# Side-chain replacements in a minibinder against a MoaD/ThiS family protein

The target was a MoaD/ThiS family protein from a Nitrososphaeria archaeon.

Target sequence: MQTVLINGSRSDTSSVFIGESLIRIEVRFYAYLREITGKHSESIILKEGSTIIDALKLIIDKYGEHMRRYILDDEGQIRNNITIAINAQRIDRARIEGYPLNDGDVLVIIPPTAGGIND

Starting binder sequence: MKRKYYDVEVIIIKIALEGEGNIKSIIKELQKLLKRLRKKRKSEDTSEEERKYIDIDIELVLKIIKFLRAAIKGGNDESVPEKIIDFIDEFTQ

The predicted pose of the binder on its target:
Amino acid sequence: MQTVLINGSRSDTSSVFIGESLIRIEVRFYAYLREITGKHSESIILKEGSTIIDALKLIIDKYGEHMRRYILDDEGQIRNNITIAINAQRIDRARIEGYPLNDGDVLVIIPPTAGGIND
Amino acid sequence: MKRKYYDVEVIIIKIALEGEGNIKSIIKELQKLLKRLRKKRKSEDTSEEERKYIDIDIELVLKIIKFLRAAIKGGNDESVPEKIIDFIDEFTQ
């Protein structure tokens, strides 16, 4: 994410210089992720051209080790049982790397079940 | 035990995403889930507190099936996975 300040404030007319390179996405949290975050959803700001991985890194940095352990395995890779969807379309694990985000996209992160009812 | 009731939430979302707009296929999978929930509810191993959570899960599944049947009748299958996910968001507030 990059926000460029001209004269030290968010300028509605001045944003044409640099600030127009940003996108806003909504991240929705389900199951245990709602407990970790305390939220049903969150807006995040990214540079235009950012990917799903960039969004996940921001979320992990914000919520710390609990979030990291739920999304990433010990090797730092997205866990096999995490489901990622963009605008309600599941993104195959092989396509997540480098998958671009667009302004207004909705990112859904679905963690594994807790084991009370089998899949 | 505190997190057991979002297992059904996760299962529903996965069914919706994997169904890719095939409403009849999604209903069939939800009916299988409903049958499993009713079986678990009747089990002697299921506690009274667990039964209360299962009843909430059954209500959610039934409401989603009702919504999907209406969508078939109206011929409106666009954005069905998104609408199911939105339904869960509203239900679980």
């Amino acid at each position: 994410m990059q926000t460029v300040l001209i004269n030290g404030s968010r300028s509605d007319t001045s944003s044409v210089f640099i600030g127009e390179s940003l996108i806003r996405i909504e991240v929705r949290f389900y199951a245990y992720l709602r407990e970790i975050t305390g939220k049903h959803s969150e807006s995040i700001i990214l540079k235009e051209g950012s990917t799903i991985i960039d969004a996940l890194k921001l979320i992990i940095d914000k919520y710390g080790e609990h979030m990291r352990r739920y999304i990433l395995d010990d090797e730092g890779q997205i866990r096999n049982n995490i489901t990622i969807a963009i605008n309600a379309q599941r993104i195959d694990r092989a396509r997540i790397e480098g998958y671009p985000l667009n302004d207004g996209d909705v990112l859904v992160i679905i963690p594994p079940t807790a084991g009370g009812i089998n899949d | 035990m505190k997190r057991k009731y979002y297992d059904v939430e996760v299962i529903i979302i996965k069914i919706a995403l994997e169904g890719e707009g095939n409403i009849k296929s999604i209903i069939k999978e939800l009916q299988k889930l409903l049958k499993r929930l009713r079986k678990k509810r009747k089990s002697e191993d299921t506690s009274e507190e667990e039964r209360k959570y299962i009843d909430i899960d059954i209500e959610l599944v039934l409401k989603i099936i009702k919504f999907l049947r209406a969508a078939i009748k109206g011929g409106n299958d666009e954005s069905v996975p998104e609408k199911i996910i939105d339904f869960i968001d509203e239900f679980t507030q």

All structures and binding effects described here were predicted by computation rather than measured.

## 1. Binder position 14

Replacing K with F at position 14 was predicted to leave the incumbent, initially the starting design, the better binder. In the binder's first helix, K14 had rested against target I110 and formed a salt bridge with target D119. The ring reached target T83 and I110 but could not pair with the acid, and binder D7 lost hydrogen bonds to target A114 and G115. The added nonpolar contact probably failed to repay these polar losses.

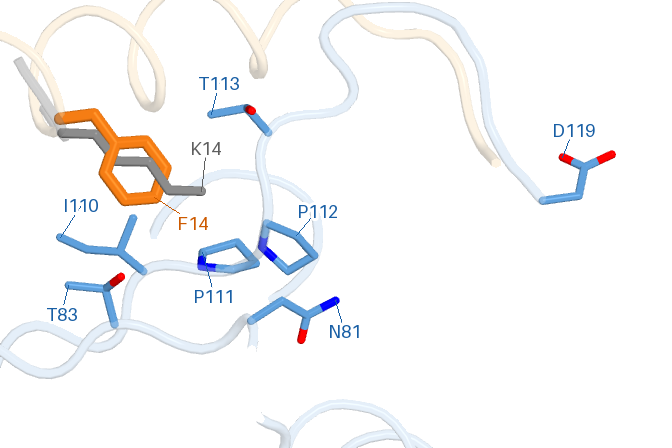
K to F at position 14, with the old side chain in gray, the new one in orange, and target residues including T83, I110 and D119 in blue. These views use one predicted model apiece and draw its polar contacts as dashes; a bond that most other predictions lack is treated as absent in the text.

## 2. Binder position 82

The predicted effect of E to Q at position 82 was neutral, and the incumbent was kept. Both side chains lay against target A88 from the fourth helix, suggesting that this contact did not need a charge.

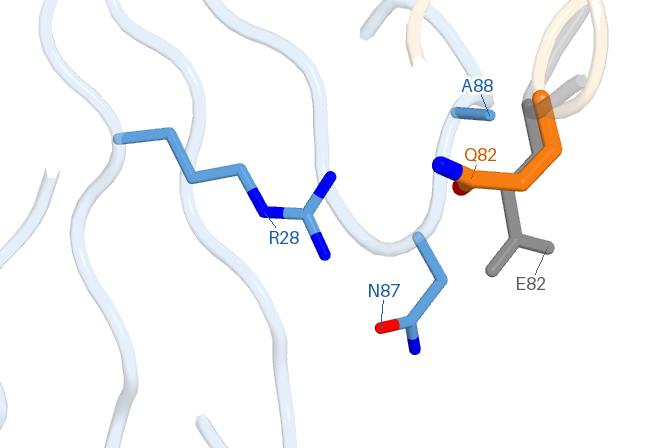
E to Q at position 82, with target R28, N87 and A88.

## 3. Binder position 7

The modelled effect of D to K at position 7 on binding was detrimental. From the first helix, D7 had hydrogen-bonded to the backbone of target A114, G115, G116 and I117, whereas lysine only grazed this loop. A short carboxylate can accept hydrogen bonds from backbone amides and a lysine amine cannot, which probably explained the loss.

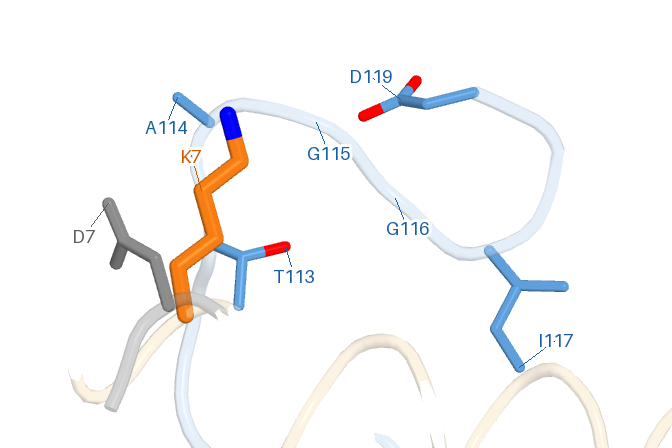
D to K at position 7, with target T113 through I117 and D119.

## 4. Binder position 9

Computationally, the candidate carrying E to T at position 9 bound less favorably than the incumbent. E9, in the first helix, had touched target Y30, hydrogen-bonded to the backbone of target A31 and formed a salt bridge with target R34. Threonine, shorter and uncharged, made no lasting contact. Binder D89 and T92 engaged target R34 instead, apparently without making up the difference.

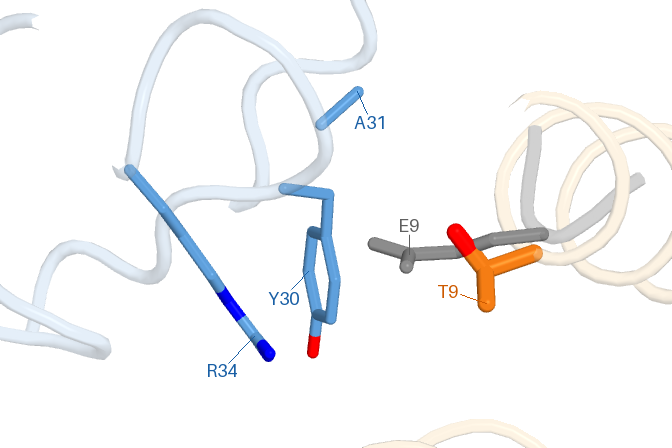
E to T at position 9, with target Y30, A31 and R34.

## 5. Binder position 13

Our calculations indicated that I to D at position 13 strongly disfavored complex formation. I13 had extended from the first helix onto target Y30 and I110. The candidate could not be placed reliably on the target, so its contacts were unknown, but burying a carboxylate against this hydrophobic surface would plausibly be costly.

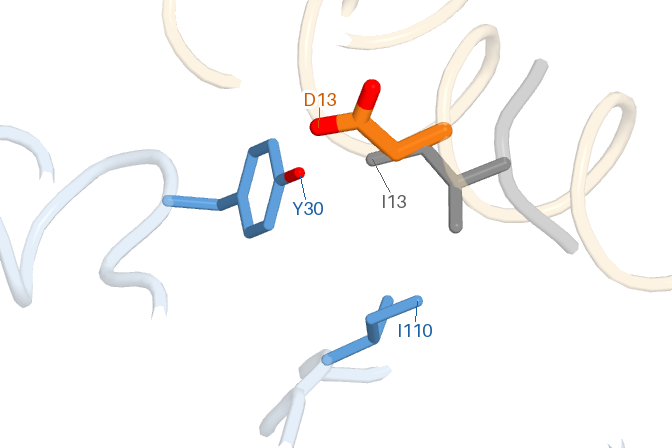
I to D at position 13, with target Y30 and I110.

## 6. Binder position 17

The replacement of L with F at position 17 left the predicted hold on the target much looser than the incumbent's. L17, in the first helix, had sat against target A85 and A88. Phenylalanine also reached target V108 and I110, but binder D7 lost hydrogen bonds to target G115 and G116, and binder I11 left target I117. The ring may have been too large to let the helix settle.

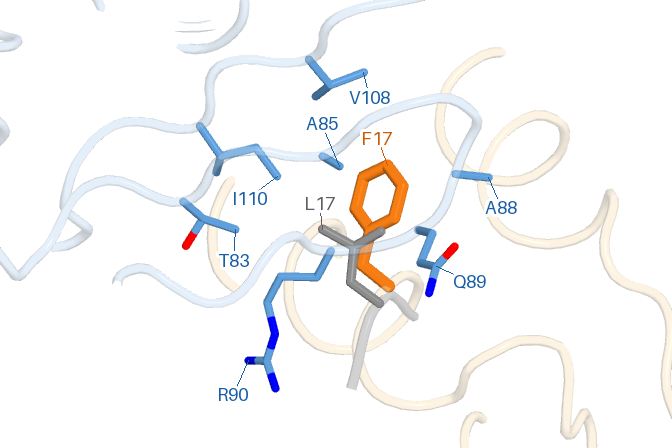
L to F at position 17, with target residues including A85, A88, V108 and I110.

## 7. Binder position 81

With P to A at position 81, the candidate was predicted to match the incumbent, which was retained. Either residue only brushed target A88 from the fourth helix, consistent with a peripheral role in this design.

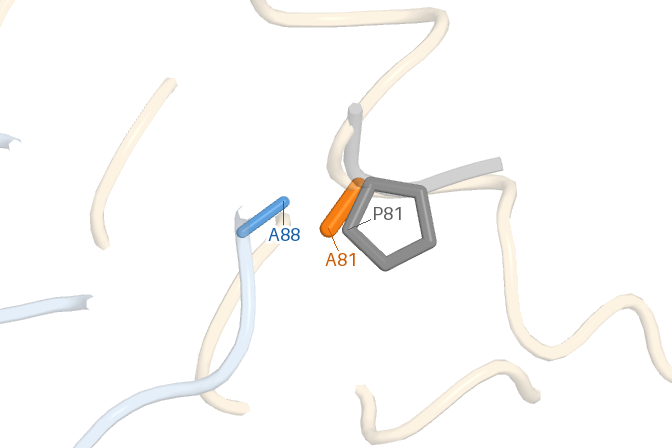
P to A at position 81, with target A88.

## 8. Binder position 10

The computed effect of V to I at position 10 on binding was positive, and this candidate became the incumbent. In the first helix, V10 had contacted target I110 and T113. Isoleucine kept these and reached target A31 and P111, suggesting that its extra carbon filled spare room while preserving a branched, nonpolar shape.

Elsewhere, binder R3 gained a hydrogen bond to target Y70, binder K4 met target G116 and binder T92 met target R34, although binder K14 drew away from target I110.

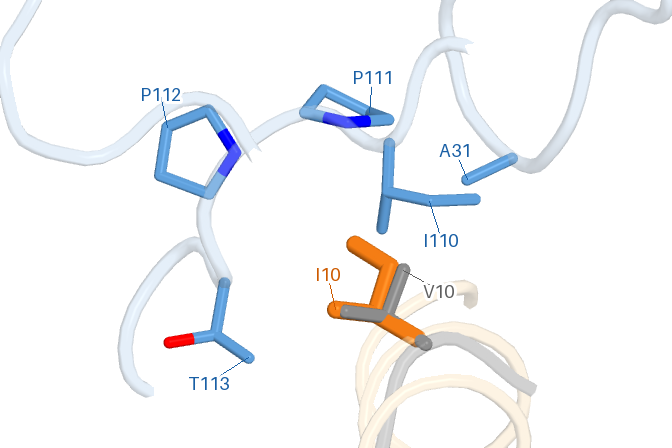
V to I at position 10, with target A31 and I110 through T113.

## 9. Binder position 74

The effect of G to K at position 74, made on the incumbent now carrying I10, was predicted to be detrimental. Neither residue made steady contact from this third-helix site, yet the binder lost the contacts of its R3, K4 and I88 with target Y70, G116 and Y30, respectively. Any cause was probably indirect, perhaps a backbone shape that glycine adopts more easily.

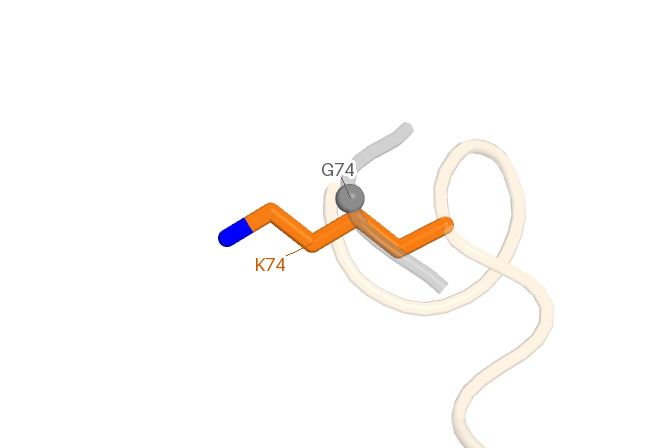
G to K at position 74, with no target residue near enough to be drawn.

## 10. Binder position 14

In the calculations, the candidate carrying K to Y at position 14 bound far less favorably than the incumbent. K14 now only skimmed target T83 and D119, while tyrosine hydrogen-bonded to target T83 and lay against target R90 and I110. However, binder L17 lost target A85, and binder R3 and K4 lost target Y70 and G116. As with phenylalanine, a ring here seemed to gain local contact at the expense of the fit elsewhere.

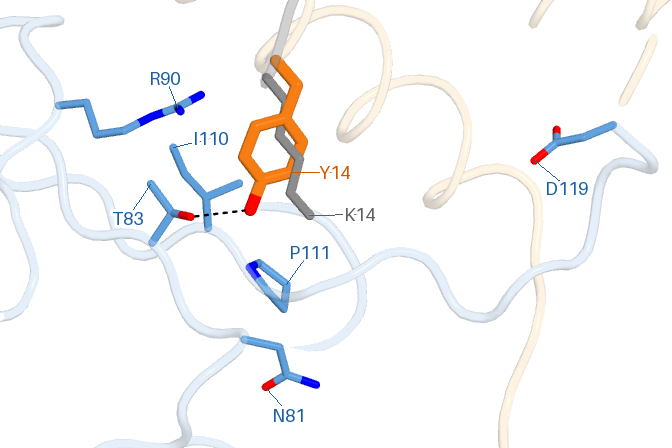
K to Y at position 14, with target residues including T83, R90, I110 and D119.

## 11. Binder position 17

Our calculations indicated that L to M at position 17 greatly disfavored complex formation. Like phenylalanine, methionine kept target A85 and A88 and extended to target V108 and I110, while binder K4 lost target G116. Since a flexible chain and a rigid ring both fared badly, the site appeared to prefer the compact branching of leucine to greater reach.

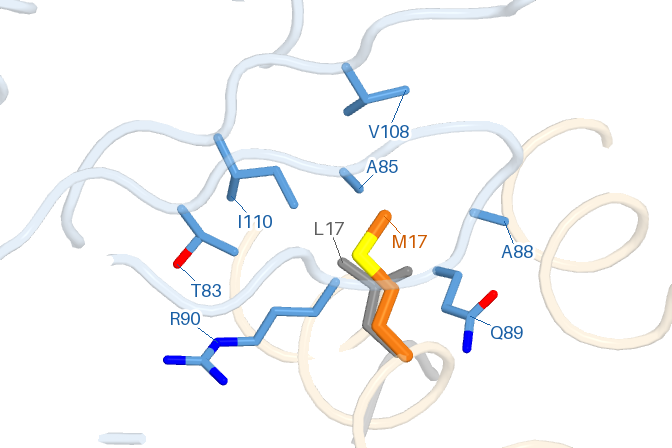
L to M at position 17, with target residues including A85, A88, V108 and I110.

## 12. Binder position 81

P to A at position 81, now combined with I10, left the modelled hold looser than the incumbent's. The glancing contact with target A88 persisted and nothing shifted elsewhere, so the contacts did not explain why a previously neutral replacement now carried a cost.

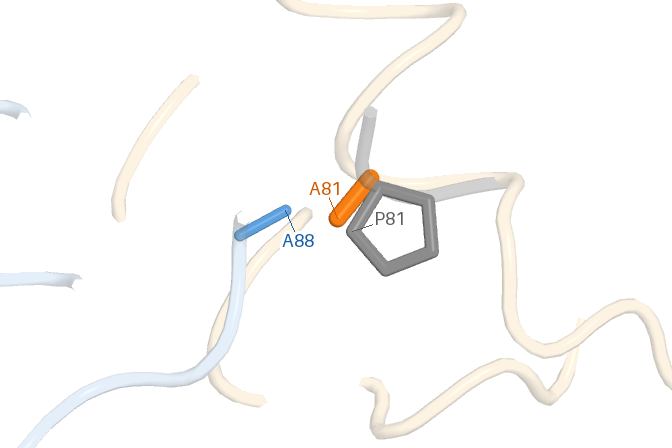
P to A at position 81, beside target A88.

## 13. Binder position 85

With I to G at position 85, the incumbent was expected to remain the better binder. I85 had leaned on target Y30 from the fourth helix, whereas glycine scarcely reached target R28 and Y30. Binder P81 and D89 gained contacts with target A88 and H40, respectively, but these probably could not offset the lost nonpolar cover and glycine's tendency to weaken helices.

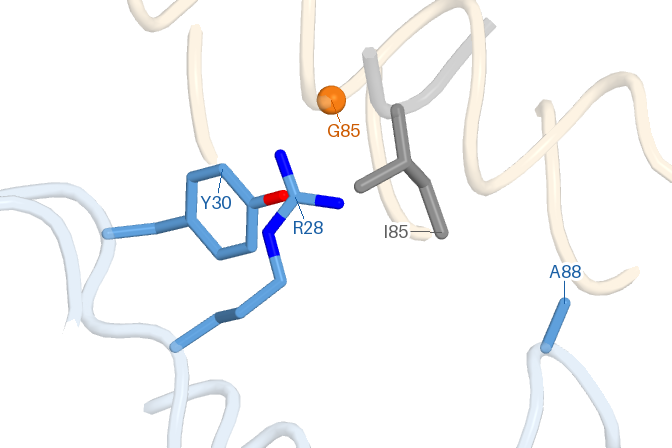
I to G at position 85, with target R28, Y30 and A88.

## 14. Binder position 9

The predicted effect of E to I at position 9 on binding was strongly negative. Isoleucine retained none of the glutamate's contacts with target Y30, A31 and R34, and binder I88 and T92 lost target Y30 and R34, respectively. Binder D89 again paired with target R34 without rescuing the candidate. Together with the threonine result, this suggested a need for glutamate's length and charge.

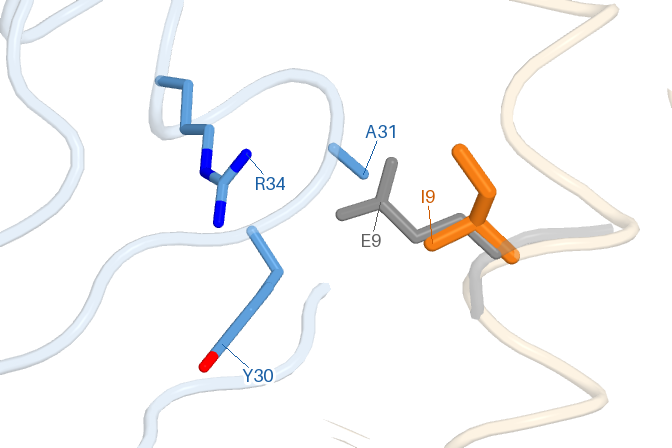
E to I at position 9, with target Y30, A31 and R34.

## 15. Binder position 92

The computed effect of T to V at position 92 was detrimental. Both residues lay against target R34 from the fourth helix, and the only contact lost was between binder K4 and target G116. A hydroxyl may suit the neighborhood of an arginine better than a methyl group, although the contacts did not establish this.

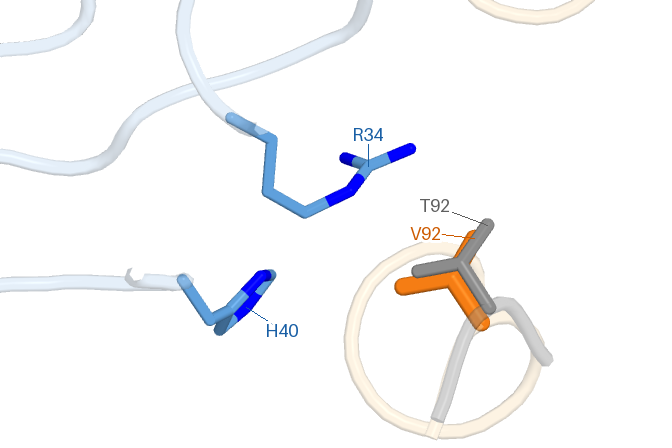
T to V at position 92, with target R34 and H40.

## 16. Binder position 36

Computationally, the candidate carrying R to K at position 36 bound comparably to the incumbent, and it was not carried forward. Lysine preserved the hydrogen bond from the second helix to the backbone of target N118, so either long, basic donor seemed adequate. New contacts of binder I11 with target T113 and binder K14 with target I110 brought no clear advantage.

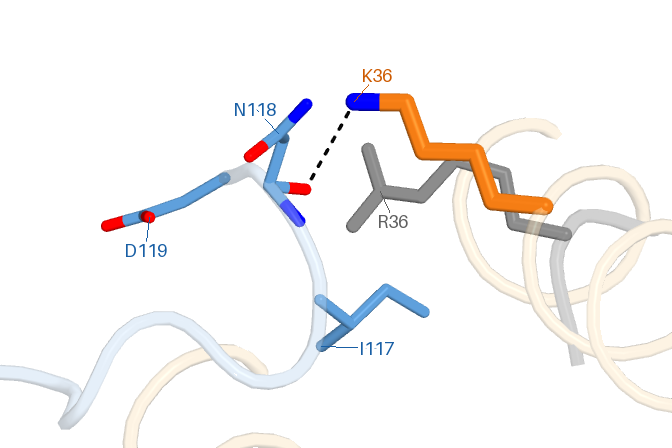
R to K at position 36, with target I117, N118 and D119.

## 17. Binder position 14

Our calculations indicated that K to F at position 14, this time alongside I10, strongly disfavored complex formation. The ring again settled on target T83 and I110, replacing lysine's faint contacts with target T83 and D119. Binder E18 gained a salt bridge with target R90, while binder T92 lost target R34. Added bulk or lost charge could have been responsible, as every replacement at this position involved both.

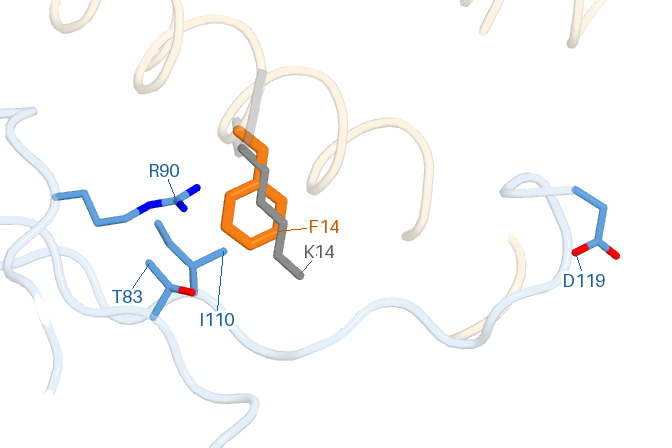
K to F at position 14, with target T83, R90, I110 and D119.

## 18. Binder position 85

I to L at position 85 left the predicted hold on the target tighter, and this candidate became the incumbent. Leucine stayed against target Y30, and its backbone gained a hydrogen bond to that residue, although binder E9 lost its own contact with the tyrosine and binder K4 left target G116. Moving the branch away from the backbone may have allowed a better approach while keeping the nonpolar bulk that glycine had lacked.

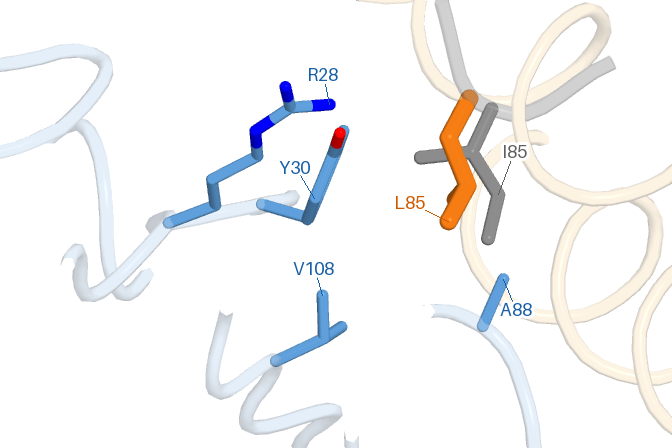
I to L at position 85, with target R28, Y30, A88 and V108.

## The final design and the preferences of the target

The best design carried V to I at position 10 and I to L at position 85. It was predicted to bind far better than the starting design, and its interface was modelled with confidence.

Final binder sequence: MKRKYYDVEIIIIKIALEGEGNIKSIIKELQKLLKRLRKKRKSEDTSEEERKYIDIDIELVLKIIKFLRAAIKGGNDESVPEKILDFIDEFTQ

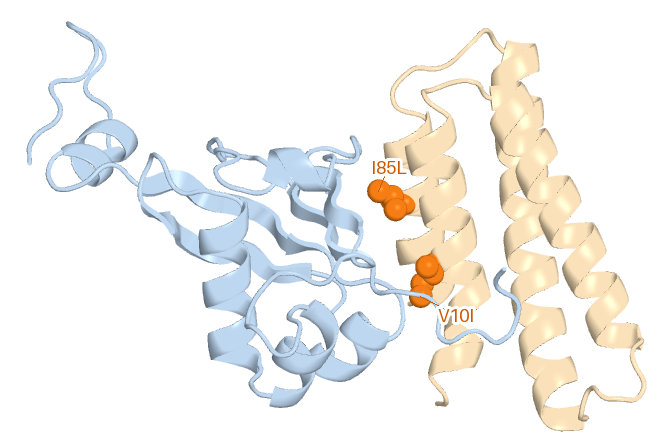
The final complex, with the target in pale blue, the binder in pale orange and the side chains that differ from the start as orange spheres.

The predictions favored a closely fitted aliphatic core on the binder. Isoleucine suited position 10, against target A31, I110, P111 and T113, and position 13, against target Y30 and I110. Leucine suited position 17, over target A85 and A88, and position 85, against target Y30.

Around this core, they favored acidic anchors: binder D7 for the backbone of the target's glycine-rich loop, and binder E9 for target A31 and R34. Threonine was preferred to valine at binder position 92, whereas position 36 tolerated R or K and position 82 tolerated E or Q. Binder Y6 against target Y32 and E35, and binder D86 paired with target R28, also belonged to the final interface but were never varied.

The predictions disfavored aromatic rings at binder position 14, longer side chains at 17, an acid at 13, glycine at 85, lysine in place of G74, loss of either acidic anchor and, once I10 was present, alanine in place of P81. Reaching more of the target did not reliably help, and both predicted gains came from small changes in the shape of hydrophobic side chains already at the interface.